# Side-chain swaps in a nanobody directed at a Runella protein

The target was a polymerase beta nucleotidyltransferase domain-containing protein from Runella.

Target sequence: MQSLTTIIQYLENSLFFQTYNLEKIGIFGSVAREEDANDLDLLIDGDPSDFKKWIQFKEKIEADLAIKVDIMFEKYADPIILYRAKKDLIYATRH

Starting nanobody, numbered sequentially along the chain: QVQLQESGGGLVQAGGSLRVSCAASGRNTSNYDMAWFRQAPGKEREFLAAMTWDGRPFYGDSVRGRFTISRDYAKNSVDLQLDGLRPEDTAVYYCAAGRYRPSGFNPLELDYWGQGTQVTVSS

Folding the sequences together gives this model.
Amino acid sequence: MQSLTTIIQYLENSLFFQTYNLEKIGIFGSVAREEDANDLDLLIDGDPSDFKKWIQFKEKIEADLAIKVDIMFEKYADPIILYRAKKDLIYATRH
Amino acid sequence: QVQLQESGGGLVQAGGSLRVSCAASGRNTSNYDMAWFRQAPGKEREFLAAMTWDGRPFYGDSVRGRFTISRDYAKNSVDLQLDGLRPEDTAVYYCAAGRYRPSGFNPLELDYWGQGTQVTVSS
């Protein structure tokens, strides 16, 4: 399992922010709590209308990090789950 | 095991309205999120609207205010009311469904797709 620090560095050194017009990518769940994790949970504040673009985003990260990625779109999130995710939330940010 | 059949497409003049319907069969879909997409020739398939298993609607940015999703659990169907149609709304409209996710609706996680219904908007 890759560490939280490694995952943040990977995301911040990637071209994802420019390619997907993102300012930040949220990490939550077990990875953000630095616990054993089967999945990388990402919070995205983006427009999911072009869903093929987000499939490519997900698959790229999965291939590079060898971990299953679960995306939660903030716009469509369950309010209770979003509230709980935000308590653990760590951001990779555009530089 | 879930089969989706769209209907209600057709030819309409700009400014007009259509109602497209999606009937689900093969399995009770009350636990499913259901969604509408469209695809115009030469373009990527685009998310339009979704209705969660528990009745919460979501809309894509491009159709906000013009399209309305509704769901009839007794008929096992989901409808999309298309108002204020423009020629650029011309596309094949697809219904999709997936088992609900506790974290919320996710258009990336839909397992079943219909064959689509053509909507053509003339100027």

All structures and binding outcomes described here came from computational predictions, and none was measured.

1. Carrying G to N at position 104 and L to Q at position 108, both in CDR3, the binder formed a weaker predicted interaction than the baseline, here the starting design. No reliable pose emerged. G104 had grazed the target's Y76, A77 and D78, while L108 had rested against its F51, W54, I55 and F73. Polar glutamine probably suited that hydrophobic patch poorly, although either swap could have been responsible.

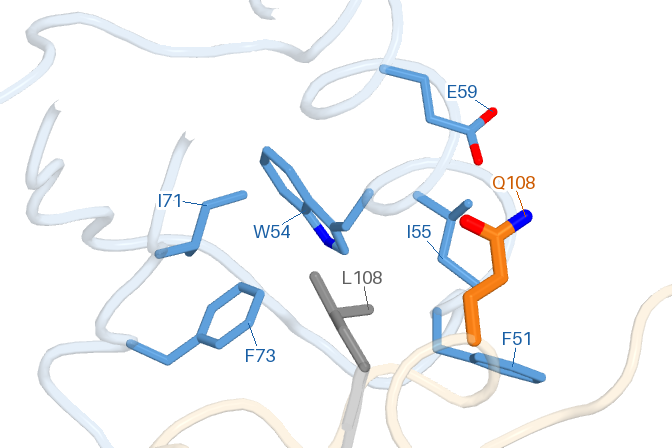
L to Q at position 108, overlaid on the earlier pose, with the old side chain gray, the new one orange and target residues including F51, W54, I55 and F73 blue. Throughout, dashed lines are the polar contacts of just the one model drawn; the text follows the consensus of the predictions, so the two can differ.

2. The variant with P to I at position 107 and L to I at position 108 was expected to bind more tightly than the baseline. I107 kept proline's contacts with target F73 and Y76 and added P48 and F51; I108 kept leucine's and added K58 and I71. Elsewhere, binder E109 gained a salt bridge to target K58, while framework F47 lost contact with target S49. The branched side chains seemed to fill the hydrophobic surface more fully, and the pair entered the baseline.

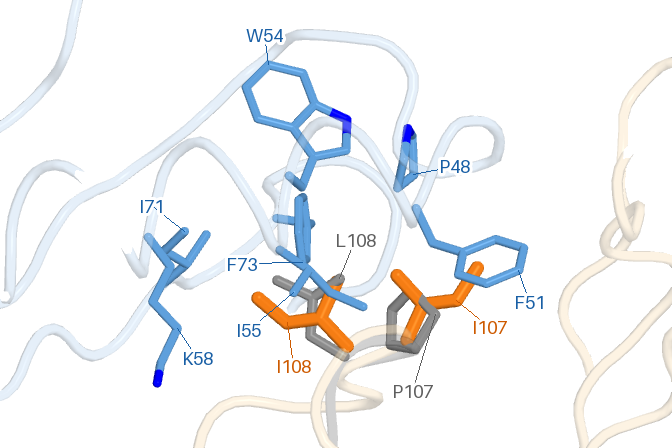
P to I at position 107 and L to I at position 108, with target P48, F51, W54, K58 and F73.

3. With F to Y at position 58 and I to L at position 108, predicted binding fell sharply, and the pose became uncertain. F58, in CDR2, had lain against target Y76. The added hydroxyl or the reshaped side chain at 108 might have disturbed the packing, but this step could not separate them.

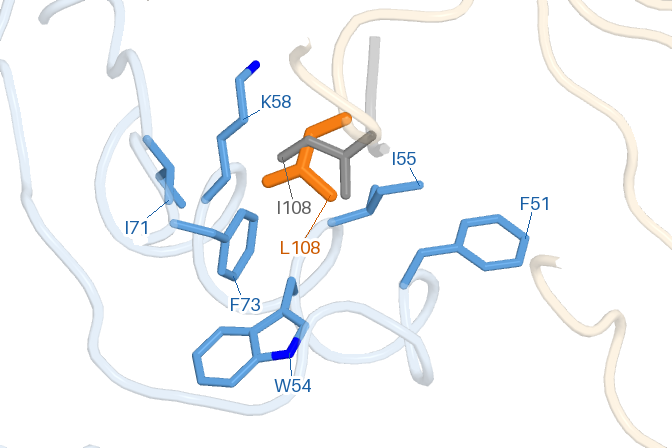
I to L at position 108, with target F51, W54, I55, K58, I71 and F73.

4. The variant with Y to V at position 59 and F to V at position 105 looked, in prediction, like a far worse binder than the baseline. It had no dependable pose. Y59, in CDR2, had made no stable contact, whereas F105, in CDR3, had packed against target Y76 and shared a backbone hydrogen bond with it. Losing that ring was a plausible, though unisolated, cause.

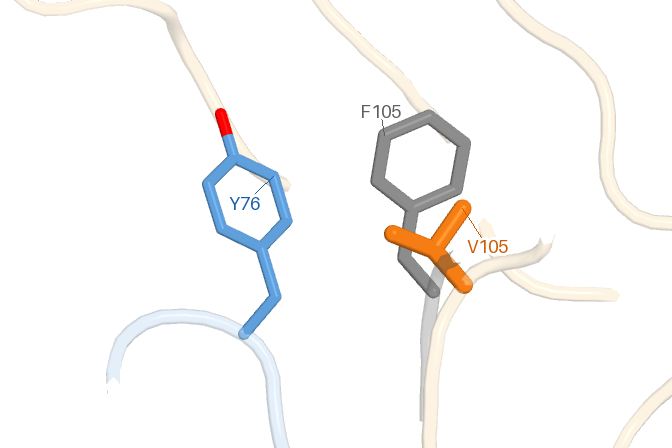
F to V at position 105, with target Y76.

5. Given S to W at position 103 and N to L at position 106, the binder was predicted to bind far worse, and could not be placed with confidence. In CDR3, S103 had touched target M72 and formed a backbone hydrogen bond with D78, while N106 had bonded to the backbone of target I71. Leucine's side chain could not replace that bond, and tryptophan may have been too bulky.

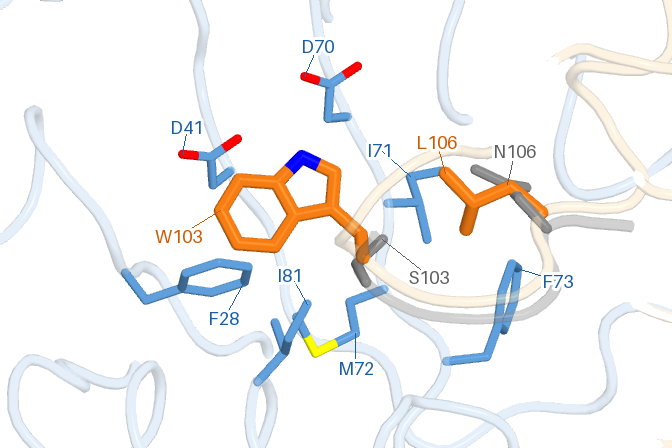
S to W at position 103 and N to L at position 106, with target F28, I71, M72 and F73.

6. Carrying S to D at position 103 and N to K at position 106, the binder formed a much weaker modelled interaction than the baseline. Again the pose was unresolved. Aspartate might have been repelled by the target's D70 and D78, and the longer lysine might have missed asparagine's bond to target I71.

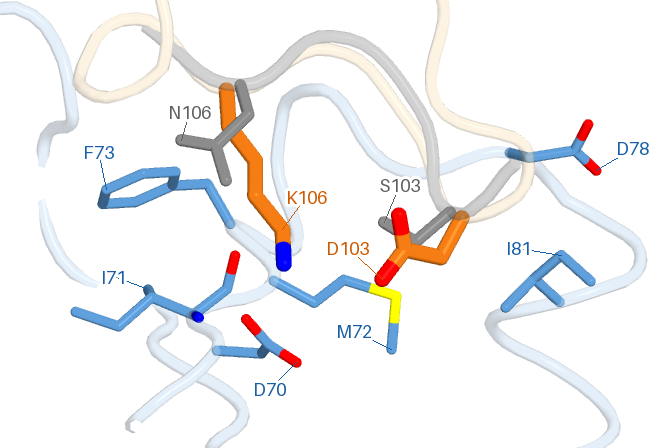
S to D at position 103 and N to K at position 106, overlaid on the earlier pose near target D70, I71 and D78.

7. The variant with I to L at position 107 was expected to bind far less tightly than the baseline. I107 had nestled against target P48, F51, F73 and Y76, but leucine gave no credible pose. Since these side chains are isomers, the position of the branch apparently mattered beyond hydrophobicity alone.

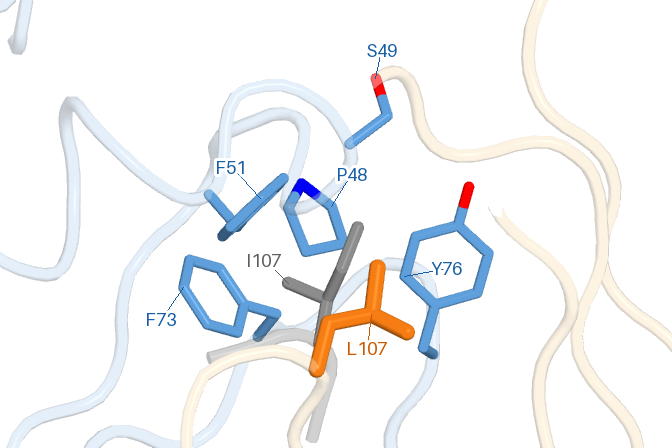
I to L at position 107, with target P48, F51, F73 and Y76.

8. When F to L was introduced at position 58, predicted binding went down. Leucine still touched target Y76, and binder R56 gained a hydrogen bond to that residue's backbone, but binder F105 lost its own. The flat ring may have better supported the arrangement around Y76.

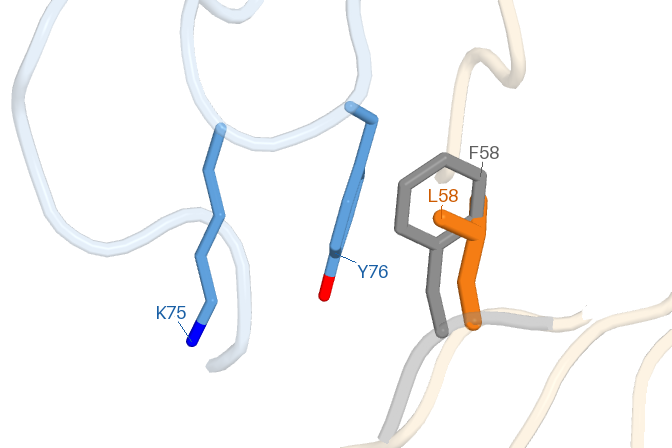
F to L at position 58, with target K75 and Y76.

9. The variant with R to P at position 99 and S to F at position 103 looked like a better binder than the baseline in the model. Position 99, in CDR3, had no lasting target contact before or after. F103 kept serine's contacts with target M72 and D78 and extended to F28, D41, D70 and I81. The ring's broader packing offered the likeliest explanation, despite like charges drawing close elsewhere, though proline might also have stiffened the loop. Both swaps were carried forward.

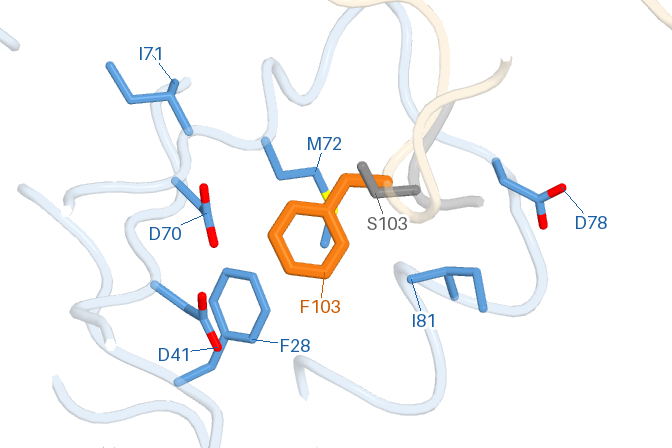
S to F at position 103, with target F28, D41, D70, M72 and I81.

10. Given G to P at position 104, the binder was predicted to bind far worse, with no settled pose. Glycine had only brushed target Y76, A77 and D78, but sat between residues bonded to the target's backbone. Its small size or conformational freedom was probably needed there.

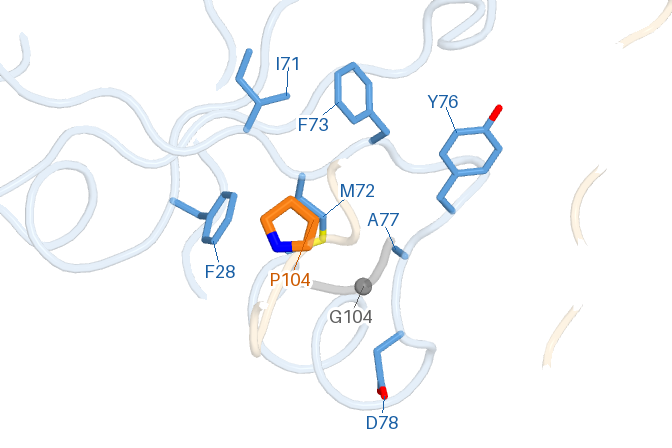
G to P at position 104, overlaid on the earlier pose near target Y76, A77 and D78.

11. Carrying F to H at position 103, the binder formed a weaker computed interaction than the baseline. Histidine retained target F28 and M72 but lost D41, D70, I81 and the backbone bond to D78. The salt bridge from binder E44 to target K52 also disappeared. The smaller, more polar ring seemed to fill the site less well.

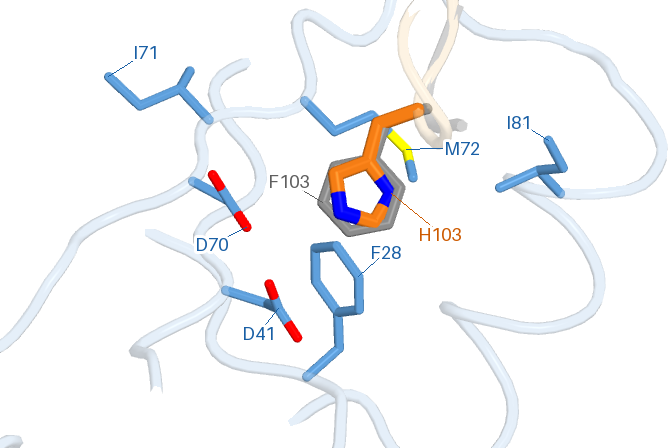
F to H at position 103, with target F28, D41, D70, M72 and I81.

12. The variant with I to P at position 107 and I to L at position 108 was expected to bind far less tightly than the baseline. With these starting residues restored, position 107 lost target F51 and position 108 lost target K58. New packing by binder F47 and N106 apparently did not compensate.

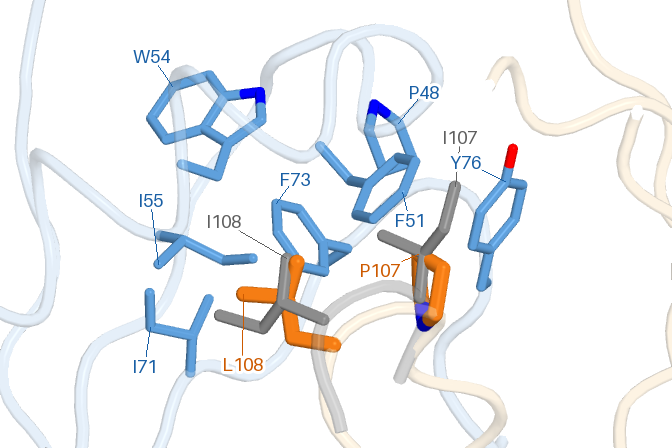
I to P at position 107 and I to L at position 108, with target P48, F51, W54 and F73.

13. With Y to R at position 100, predicted binding went up. Neither residue at this CDR3 position touched the target consistently, so the contacts did not explain the gain. R100 joined the baseline.

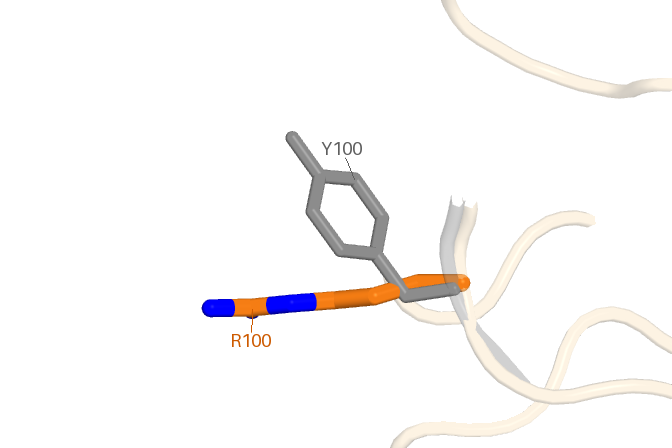
Y to R at position 100, with no target residue near enough to draw.

14. The variant with F to D at position 103 and I to Y at position 107 looked, in prediction, like a far worse binder than the baseline. No trustworthy pose was found. Aspartate removed the ring and presumably put negative charge near target D41 and D70, while tyrosine may have crowded isoleucine's place beside target P48 and F51.

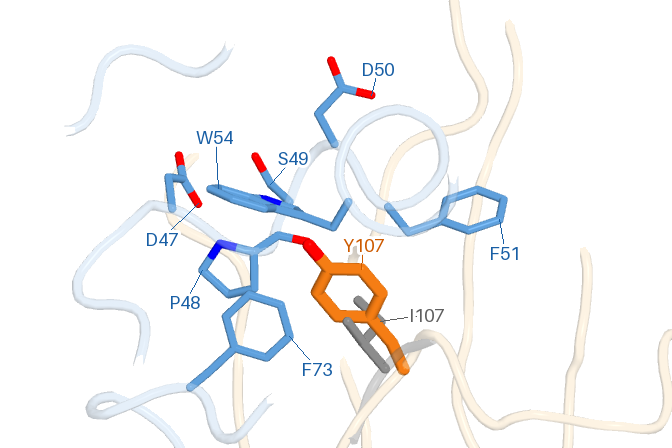
I to Y at position 107, with target P48, F51 and F73.

15. Given I to L at position 108, the binder was predicted to bind far worse. Leucine still met target F51, W54, I55 and F73 but no longer reached K58, and neighbouring binder I107 lost target F73. This isolated swap suggested that isoleucine's shape helped seat both residues, and that leucine could have contributed to the losses in steps 3 and 12.

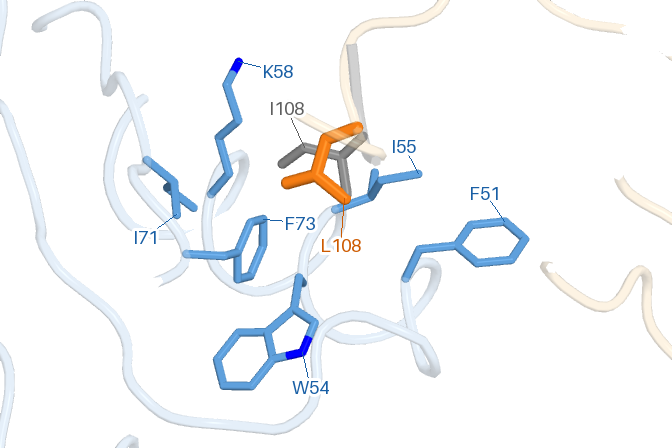
I to L at position 108, with target F51, W54, I55, K58 and F73.

16. Carrying Y to V at position 59 and G to V at position 104, the binder formed a far weaker predicted interaction than the baseline. Its placement was uncertain. Y59 had lightly touched target K75. Crowding at 104 would agree with step 10, but V59 had also appeared in step 4 and could not be excluded.

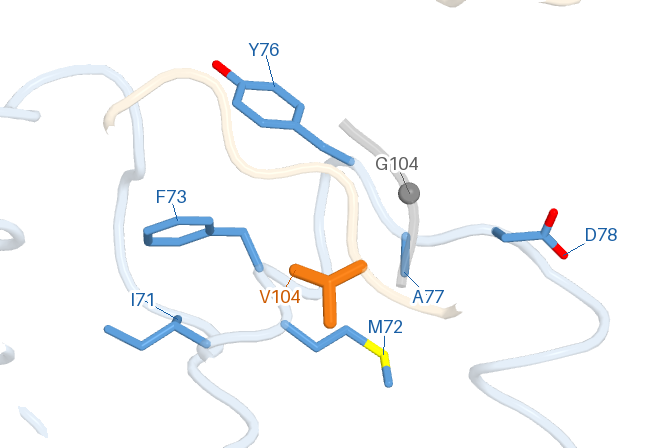
G to V at position 104, overlaid on the earlier pose near target Y76, A77 and D78.

17. The variant with G to Y at position 104 and N to D at position 106 was expected to bind far less tightly than the baseline. It lacked a convincing pose. N106 had bonded to the backbone of target I71 and packed against F73. Aspartate's side chain could not donate a hydrogen bond, and tyrosine added bulk in glycine's place; either might have sufficed.

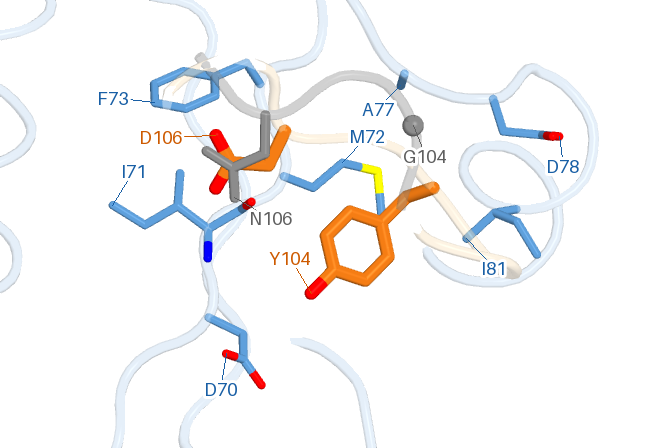
G to Y at position 104 and N to D at position 106, overlaid on the earlier pose near target I71, F73 and D78.

18. With F to L at position 105, predicted binding dropped steeply. Leucine kept both the packing and the backbone bond with target Y76, so local contacts explained little. Elsewhere, binder W113 gained target F51, binder F47 lost it, and binder I107 lost target F73. The ring may have held the surrounding interface in register.

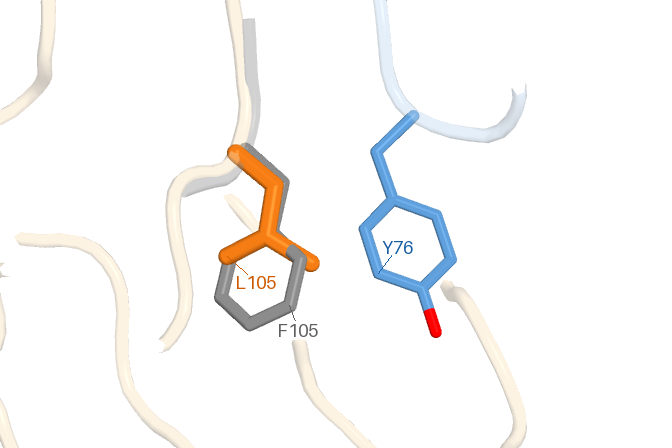
F to L at position 105, with target Y76.

The best design was that of step 13, combining P99, R100, F103, I107 and I108. It had a confidently modelled interface and was predicted to bind far better than the starting nanobody.

Final sequence: QVQLQESGGGLVQAGGSLRVSCAASGRNTSNYDMAWFRQAPGKEREFLAAMTWDGRPFYGDSVRGRFTISRDYAKNSVDLQLDGLRPEDTAVYYCAAGPRRPFGFNIIELDYWGQGTQVTVSS

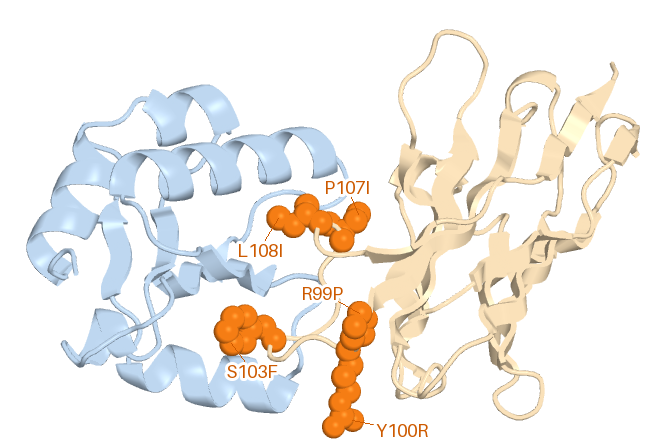
The final complex, with the target pale blue, the binder pale orange and side chains differing from the start as orange spheres.

Against this target, the predictions favored a closely fitted, largely hydrophobic CDR3. Isoleucine suited both 107 and 108, covering the target surface around F51, W54, I55 and F73. Phenylalanine suited 103, against target F28, M72 and I81, and also 58 and 105, against target Y76. Glycine at 104 and asparagine at 106 were best retained within a stretch hydrogen-bonded to the backbone of target I71, Y76 and D78, although N106 was never swapped alone. R100 helped for unexplained reasons, and P99 was never tested separately. Framework F37, R45 and F47 packed against target F51, while binder E44 and D61 formed salt bridges with target K52 and K75.

The predictions argued against polar or charged replacements at 103, against any replacement tried for G104, and against leucine at 58, 105, 107 or 108, where hydrophobicity without the matching shape appeared insufficient.